Biochemist: A lone lysine stands among the acidic and hydrophobic residues of this site on TusB, a bacterial sulfurtransferase. The binder is an antibody Fv.

The target reads: MLFTVNKSPYLRGNLEGCLRLAPAGTPLLLYEDGVYAAAAGTRVEGLLRQALASHPVYAVEADLKARGIARLIEGVRVIDYAGFVELVEQHPVVPWL

The starting design reads: VH: EVQLVQSGAEVKKPGSSVKVSCKASGGTFRDLYFSWVRQAPGQGLEWMGVISPIFGQANYAQKFQGRVTITADESTSTAYMELSSLRSEDTAVYYCARLDYDSGDTLSLSYWGQGTLVTVSS VL: NFMLTQPHSVSESPGKTVTISCTRSSGSIGRKSVQWYQQRPGSAPTTVIYDNDERPSGVPDRFSGSIDSSSNSASLTISGLKTEDEADYYCQSANYITQVLVFGGGTKLTVL

This is the structural model for those sequences.
């Protein structure tokens, strides 16, 4: 099972809701505006550190670059589109809108 | 046109460290991924690790974890590989390589440096 | 993790066609997943195929790549074989989630 998050943590509680319900060990994929959760030094950093304690967390490279996000919370795994495709091929996708 | 120019050959004693440089020209350094690959005499290619200069994160092959450090300096457009606790089996040609990012695949090695011979002998 | 297995050597006559195989031990060989490198003695490797079947600019169209999902393998095919094609050839893939690269053991191509 792969949980995907594409909404900014500043605008939506989607990641918080995801963490309440996702079983430990479930991979989390941040894409589009969801990649803002991966930025280091923000007021929402604590939420992503909570996620990293029990989940692999991936962020899409192209979405990070498009938003000028370079400084990431330690433990976030950057993937390109080939990695994205491989993840969705290996896991049933659960979008967390 | 991208070019990768590596530092010169080195002779090292066992137990010491070596730091090999790879200077890039002809592209946007921060957008590039740099891999280090070595080849012992008469042997195949062996991947050591990769760095993304923009994210400042490196991934290493398990065999080298704890002995290798890969870094990048955007101001000089130079990637570095440092290998510590050298042994005679570390004698190899060390290549830097990078992706010409036309495919969206950061793990394809389109450009290679000329190689740096590191000899570890007593 | 996975391994890529190549034949140790292949040989063929000039003008003929040779195929070099690359078999992945676990996990599917995927689309846009395999690169091929040529290395002549004393030289750095150069890319001859990327993303399974794409040729970089300057690589002759007699070099082609393919994959076969049923055997979980990739192939490099060189038609119209020339003496200058005599080299070592390496396939390469990766775990694209963990960004760990894997090389095949290499194949020595001899042109007789």
């Amino acid at each position: 099972m792969l949980f995907t998050v594409n909404k900014s943590p500043y605008l939506r509680g989607n990641l918080e809701g995801c963490l309440r319900l996702a079983p430990a060990g479930t991979p989390l994929l941040l894409y589009e505006d969801g990649v803002y959760a991966a930025a280091a030094g923000t007021r929402v950093e604590g939420l992503l550190r909570q996620a990293l304690a029990s989940h692999p967390v991936y962020a899409v490279e192209a979405d990070l670059k498009a938003r000028g996000i370079a400084r990431l919370i330690e433990g976030v795994r950057v993937i390109d589109y080939a990695g994205f495709v491989e993840l969705v091929e290996q896991h049933p996708v659960v979008p967390w809108l | 046109e991208v070019q990768l120019v590596q530092s010169g050959a080195e002779v090292k004693k066992p137990g010491s460290s070596v730091k090999v440089s790879c200077k890039a020209s002809g592209g946007t350094f921060r957008d590039l991924y740099f891999s280090w690959v070595r080849q012992a005499p008469g042997q195949g290619l062996e991947w050591m690790g990769v760095i993304s200069p923009i994210f400042g994160q490196a991934n290493y092959a398990q065999k080298f974890q704890g002995r290798v450090t890969i870094t990048a300096d955007e101001s000089t457009s130079t990637a570095y590989m440092e290998l510590s606790s050298l042994r005679s089996e570390d004698t190899a040609v060390y290549y830097c390589a990078r992706l010409d990012y036309d495919s969206g695949d950061t793990l394809s090695l389109s450009y290679w440096g000329q190689g740096t011979l590191v000899t570890v002998s007593s | 993790n996975f391994m890529l297995t190549q034949p140790h050597s292949v040989s063929e006559s000039p003008g003929k066609t040779v195929t070099i195989s690359c078999t992945r031990s676990s996990g599917s060989i995927g689309r846009k997943s395999v690169q091929w490198y040529q290395q002549r003695p004393g030289s750095a490797p150069t890319t001859v195929i990327y993303d399974n079947d794409e040729r970089p600019s300057g690589v002759p169209d007699r070099f082609s790549g393919s994959i076969d999902s049923s055997s979980n393998s990739a192939s490099l095919t060189i038609s119209g074989l020339k003496t200058e094609d005599e080299a070592d050839y390496y396939c390469q893939s990766a775990n694209y989630i963990t960004q760990v690269l894997v090389f095949g053991g290499g194949t020595k191509l001899t042109v007789l």

How should I read the comparisons?

Structural biologist: Both the structures and the effects on binding are computed rather than measured, so they may be mistaken. Each variant is built on the incumbent, the best design so far, and compared with it. HC and LC mark the binder's heavy and light chains, numbered sequentially rather than by an antibody scheme.

Biochemist: How does LC N95F, in CDR-L3, fare?

Structural biologist: It scores far below the starting design and is dropped. LC N95 only grazes target E86, and with phenylalanine there the binder cannot be placed reliably. Such a faint contact doesn't explain the loss; perhaps the ring disturbs the loop that presents LC Y96 and I97 to the target.

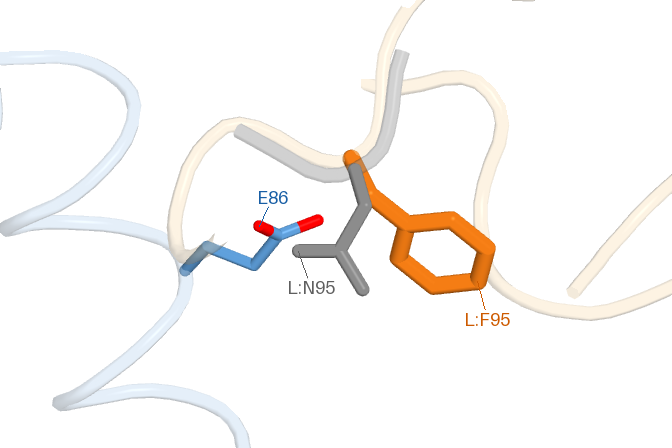
LC N95F beside target E86, with the old side chain gray, the new one orange and the target blue. Each close-up shows one of several predicted models, with close polar atoms joined by dashes; some don't hold up in repeat predictions, and the text doesn't count them.

Biochemist: What about HC T106Y + LC I97L, in CDR-H3 and CDR-L3?

Structural biologist: That is expected to be a far weaker binder, so the starting design stays. HC T106 has no stable contact, while LC I97 rests against target Y58, E86 and L87. The variant's position on the target is too uncertain to read new contacts, and neither edit can be blamed alone.

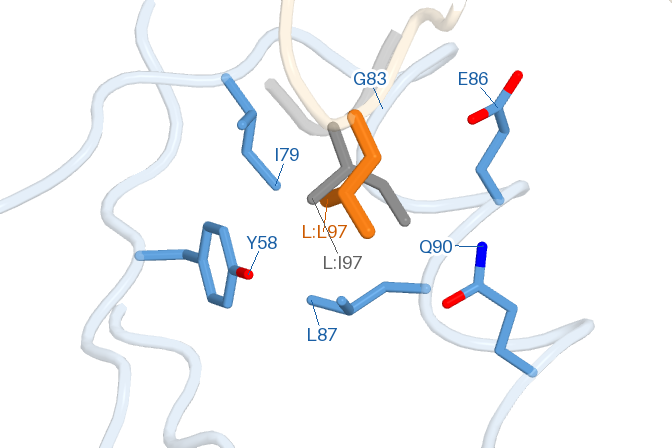
LC I97L with target Y58, E86, L87 and their neighbours.

Biochemist: And HC I54Y, in CDR-H2?

Structural biologist: It scores far above the starting design and becomes the incumbent. The isoleucine touches only target K65, whereas the tyrosine keeps that contact and reaches I69 and A70 in the adjoining target loop. The broad ring probably covers both the lysine's hydrocarbon stem and loop surface that isoleucine leaves exposed.

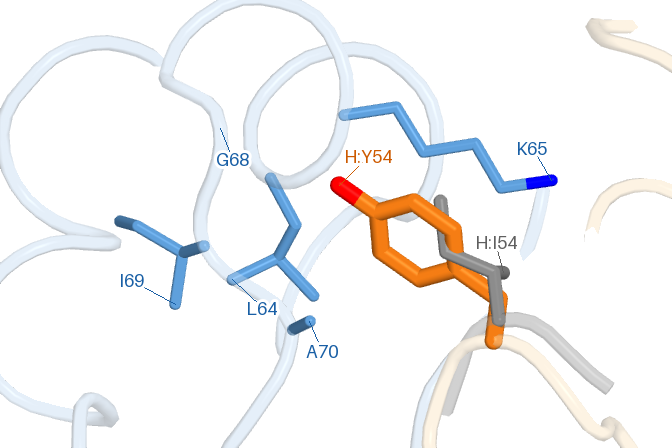
HC I54Y with target L64, K65, G68, I69 and A70.

Biochemist: What happens with HC Y54R + G56D, in that same CDR?

Structural biologist: The pair scores below the incumbent, so HC Y54 stays. Arginine still lies against target K65, but gives up I69 and A70 and brings two positive charges together, a plausible cost. HC D56, like the glycine, has no lasting contact. HC F55 also loses target K65, although HC Q57 gains a hydrogen bond to the backbone of target V78.

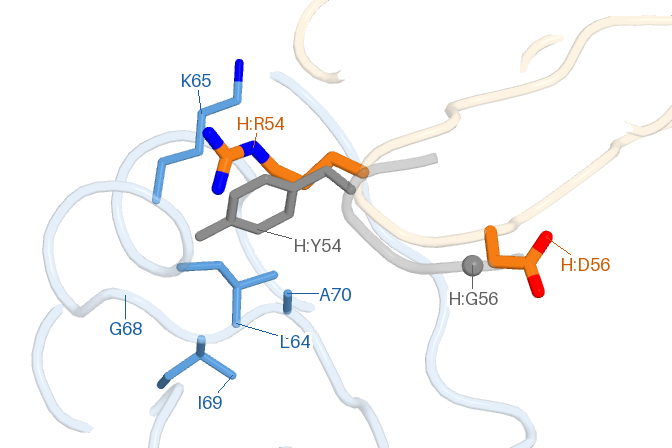
HC Y54R + G56D near target K65, I69 and A70.

Biochemist: How about LC K32H + Q99V, in CDR-L1 and CDR-L3?

Structural biologist: It scores level with the incumbent and isn't kept. LC H32 leans on target E86 as the lysine does and adds a hydrogen bond, while LC 99 just brushes target V78 either way. HC Y101 also gains a hydrogen bond to the backbone of V78. Such bonds may merely replace ones made with water.

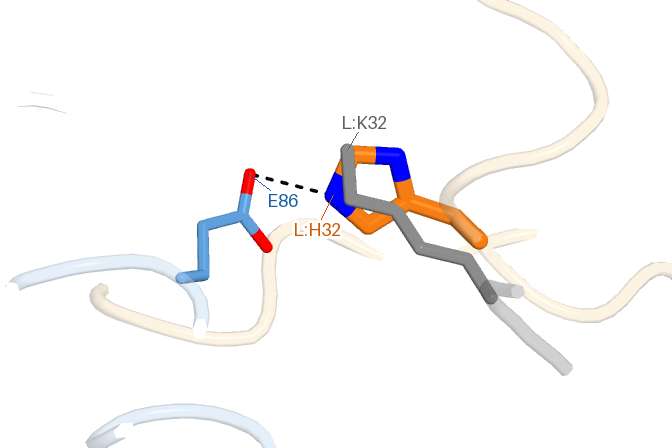
LC K32H next to target E86.

Biochemist: What does HC D102H + S103Y do in CDR-H3?

Structural biologist: Predicted binding is about the same, and the incumbent stands. Neither position holds a contact with the target before or after, which probably explains why removing a charge and adding rings matters so little.

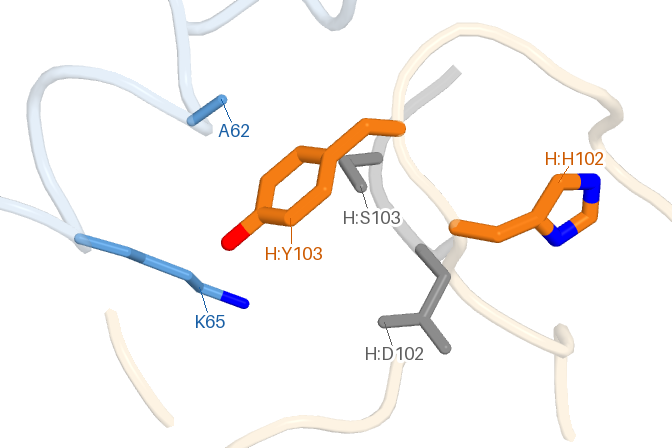
HC D102H + S103Y with target A62 and K65.

Biochemist: And HC Y101S + LC Q99K, in CDR-H3 and CDR-L3?

Structural biologist: This variant is expected to be a stronger binder, and both edits carry forward. Serine gives up the contact HC Y101 makes with target E61. Meanwhile LC 99 goes from skimming target V78 to forming a salt bridge with D80. A long, positive side chain suits that acidic loop residue and may drive the gain, but the edits aren't tested separately.

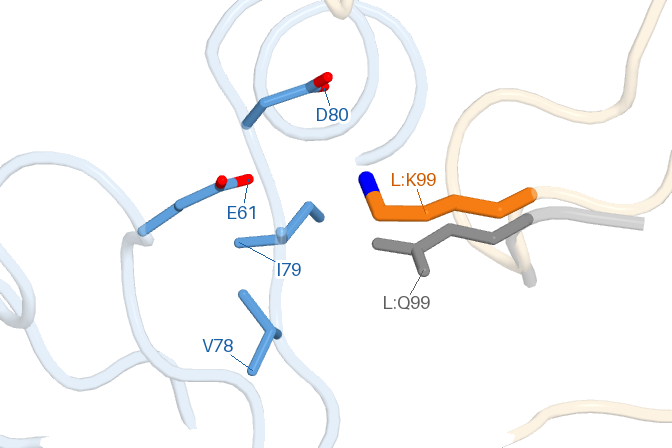
LC Q99K with target E61, V78, I79 and D80.

Biochemist: What comes of LC E54K, in CDR-L2?

Structural biologist: It roughly ties with the incumbent and is set aside. Neither side chain engages the target, so positive charge away from the interface seems to offer little, even against an acidic site.

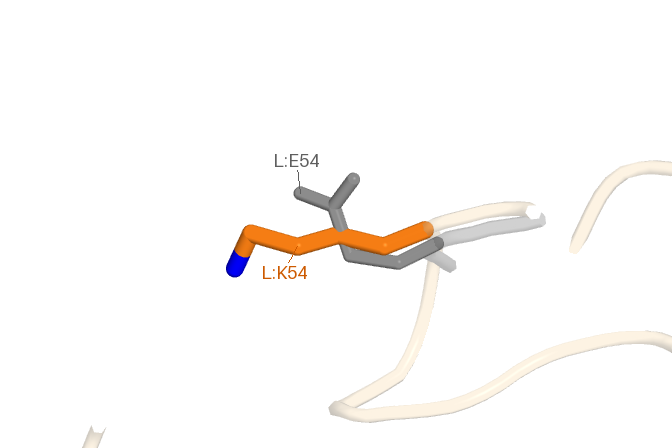
LC E54K, with no target residue close enough to draw.

Biochemist: How does HC Y33K + LC I97F, in CDR-H1 and CDR-L3, compare?

Structural biologist: It scores below the incumbent, and neither edit stays. HC Y33 both lies against target E61 and hydrogen-bonds to it; lysine substitutes a salt bridge. LC F97 keeps target E86 and L87 but trades Y58 for Q90, and LC R31 loses its packing and salt bridge with target E89. The new charge pair apparently can't repay these losses, though which matters most is unclear.

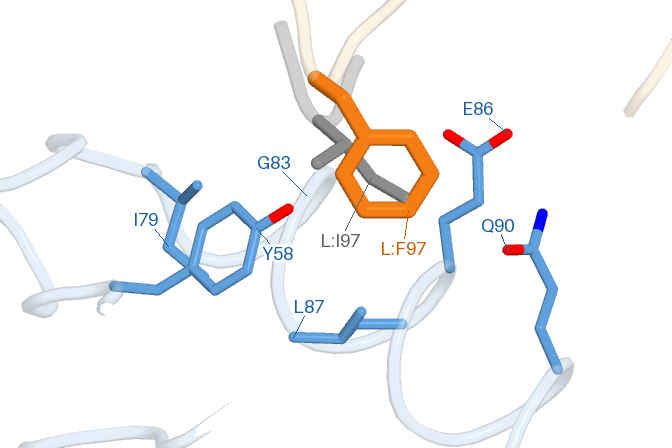
LC I97F among target Y58, E86, L87 and Q90.

Biochemist: What about HC S103G + LC K32R?

Structural biologist: Expected binding hardly moves, so the incumbent remains. HC 103 has no regular partner in either form. In this incumbent LC K32 forms a salt bridge with target E89, which the arginine doesn't keep, and LC R31 stops packing against E89. That suggests these particular contacts are dispensable.

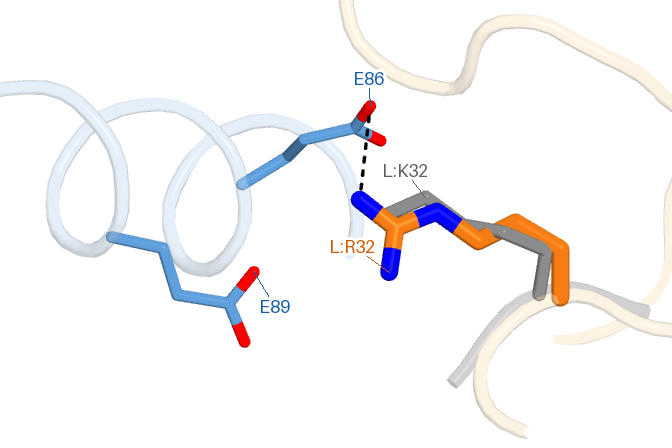
LC K32R with target E86 and E89.

Biochemist: And LC Y96L + I97L, side by side in CDR-L3?

Structural biologist: The variant scores on a par with the incumbent and isn't adopted. LC L96 still touches target A82 but lacks the backbone hydrogen bond to E86. LC L97 keeps target Y58 and L87 while exchanging E86 for G83, and LC R31 loses its packing against target E89. Since leucine is tolerated here, suspicion for the earlier collapse shifts toward HC T106Y, although the backgrounds differ.

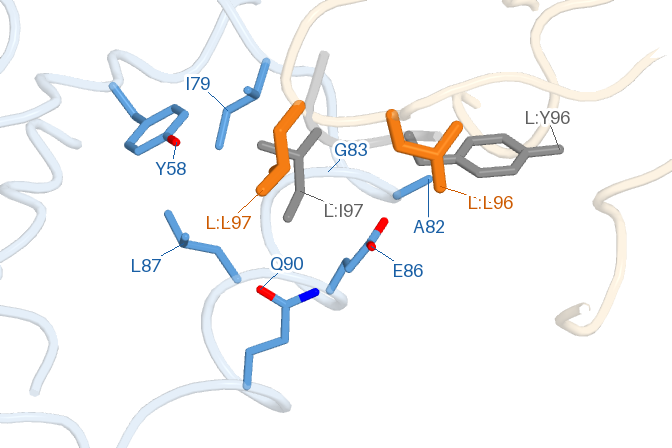
LC Y96L + I97L facing target Y58, A82, G83, E86 and L87.

Biochemist: What does LC K32R do alone?

Structural biologist: It scores about even, and the lysine stays. The salt bridge moves from target E89 to E86, against which the arginine also packs. Swapping one glutamate for another on the same helix looks like an equal trade.

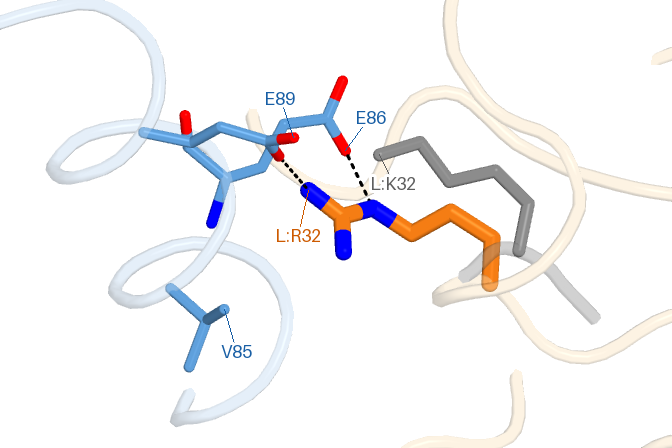
LC K32R alongside target V85, E86 and E89.

Biochemist: How about LC Y96H + L101V, both in CDR-L3?

Structural biologist: That scores above the incumbent and replaces it. Histidine preserves the contact with target A82 and the backbone hydrogen bond to E86, then adds packing against D80 and E86 and a hydrogen bond to D80. A compact polar ring plausibly fits between those acids better than tyrosine. LC 101 stays off the target, but the valine could contribute through loop shape.

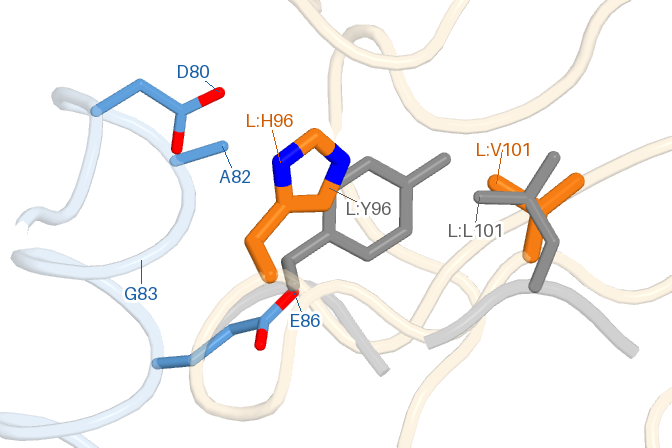
LC Y96H + L101V with target D80, A82, G83 and E86.

Biochemist: And HC G104N, in CDR-H3?

Structural biologist: No real change in binding is predicted, so glycine is retained. It lightly brushes target D80 and A82, and asparagine only brushes D80. The added amide finds no firm partner.

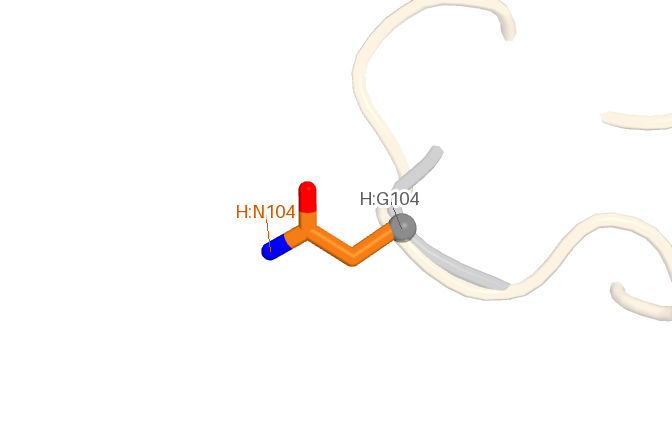
HC G104N, with no target residue near enough to show.

Biochemist: Where does HC Y54R + S101Y land?

Structural biologist: It is expected to be a weaker binder and is discarded. HC R54 touches target K65 and A70 but misses I69, and the restored HC Y101, like the serine, makes no stable contact. HC Y33 also loses its hydrogen bond to target E61, and HC F55 its contact with K65. Both variants containing HC R54 fall short, which points toward the arginine without isolating it.

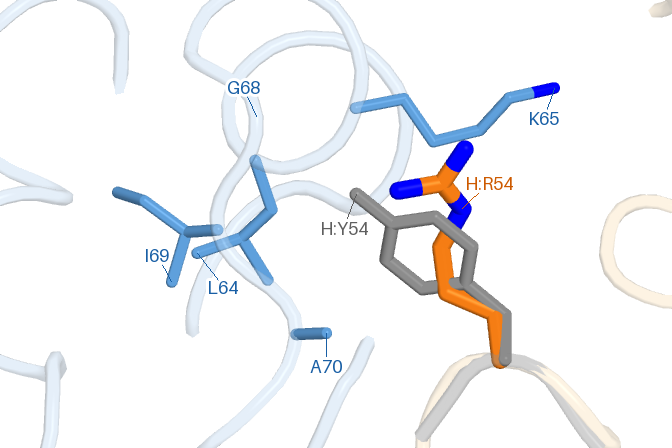
HC Y54R beside target K65, I69 and A70.

Biochemist: What about HC Y33D + F55T, in CDR-H1 and CDR-H2?

Structural biologist: It scores below the incumbent, which stays. Aspartate replaces the tyrosine's hydrogen bond and packing with a negative charge close to target E61. HC F55 nestles among target E61, L64, K65, A70, L72 and V78, whereas threonine reaches only L72. HC D105 picks up target Y81, but repulsion and a vacated hydrophobic patch probably outweigh that.

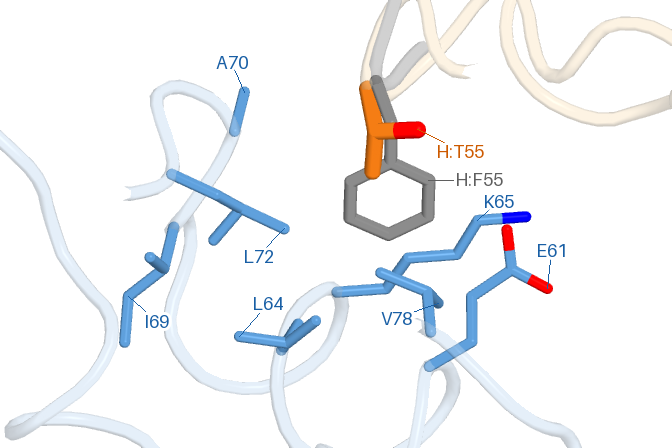
HC F55T amid target E61, L64, K65, A70, L72 and V78.

Biochemist: Which design comes out best overall?

Structural biologist: The one carrying HC I54Y + Y101S and LC Y96H + Q99K + L101V. It scores far above the start, and its interface is modelled with confidence.

Its sequence is: VH: EVQLVQSGAEVKKPGSSVKVSCKASGGTFRDLYFSWVRQAPGQGLEWMGVISPYFGQANYAQKFQGRVTITADESTSTAYMELSSLRSEDTAVYYCARLDSDSGDTLSLSYWGQGTLVTVSS VL: NFMLTQPHSVSESPGKTVTISCTRSSGSIGRKSVQWYQQRPGSAPTTVIYDNDERPSGVPDRFSGSIDSSSNSASLTISGLKTEDEADYYCQSANHITKVVVFGGGTKLTVL

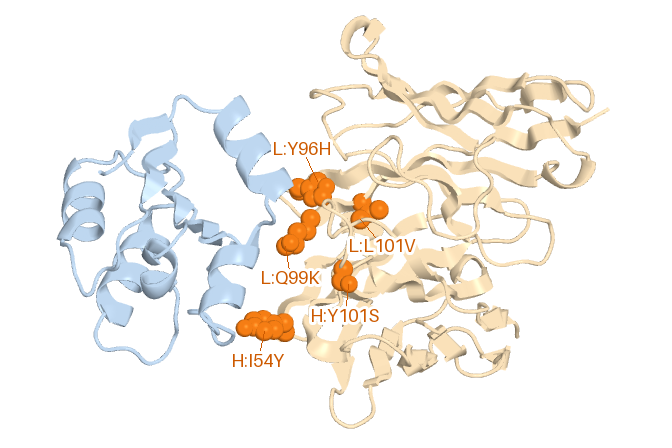
The whole final complex, with the target pale blue, the binder pale orange and side chains that differ from the start as orange spheres.

Biochemist: So what does this target want from a binder?

Structural biologist: The predictions favor aromatic side chains around the target helix bearing E61 and K65. HC F55 fills the hydrophobic patch, HC Y33 hydrogen-bonds to target E61, and HC Y54 spans target K65, I69 and A70, the only gain traced to a single edit.

On the light chain they favor an aliphatic residue at LC 97 against target Y58 and L87, and hydrogen-bond donors near target D80. Those are histidine at LC 96 and lysine at LC 99, each introduced with a companion edit. In the best design that lysine bonds to the backbone of target V78, while D80 accepts hydrogen bonds from LC H96 and HC T106, despite the like charge of HC D105 nearby.

They argue against phenylalanine at LC 95 and, less certainly because the edits come paired, against tyrosine at HC 106 or phenylalanine at LC 97. With the same caution, they disfavor trading the rings at HC 33, 54 and 55 for small or charged side chains, including an acid beside target E61 or a base beside target K65.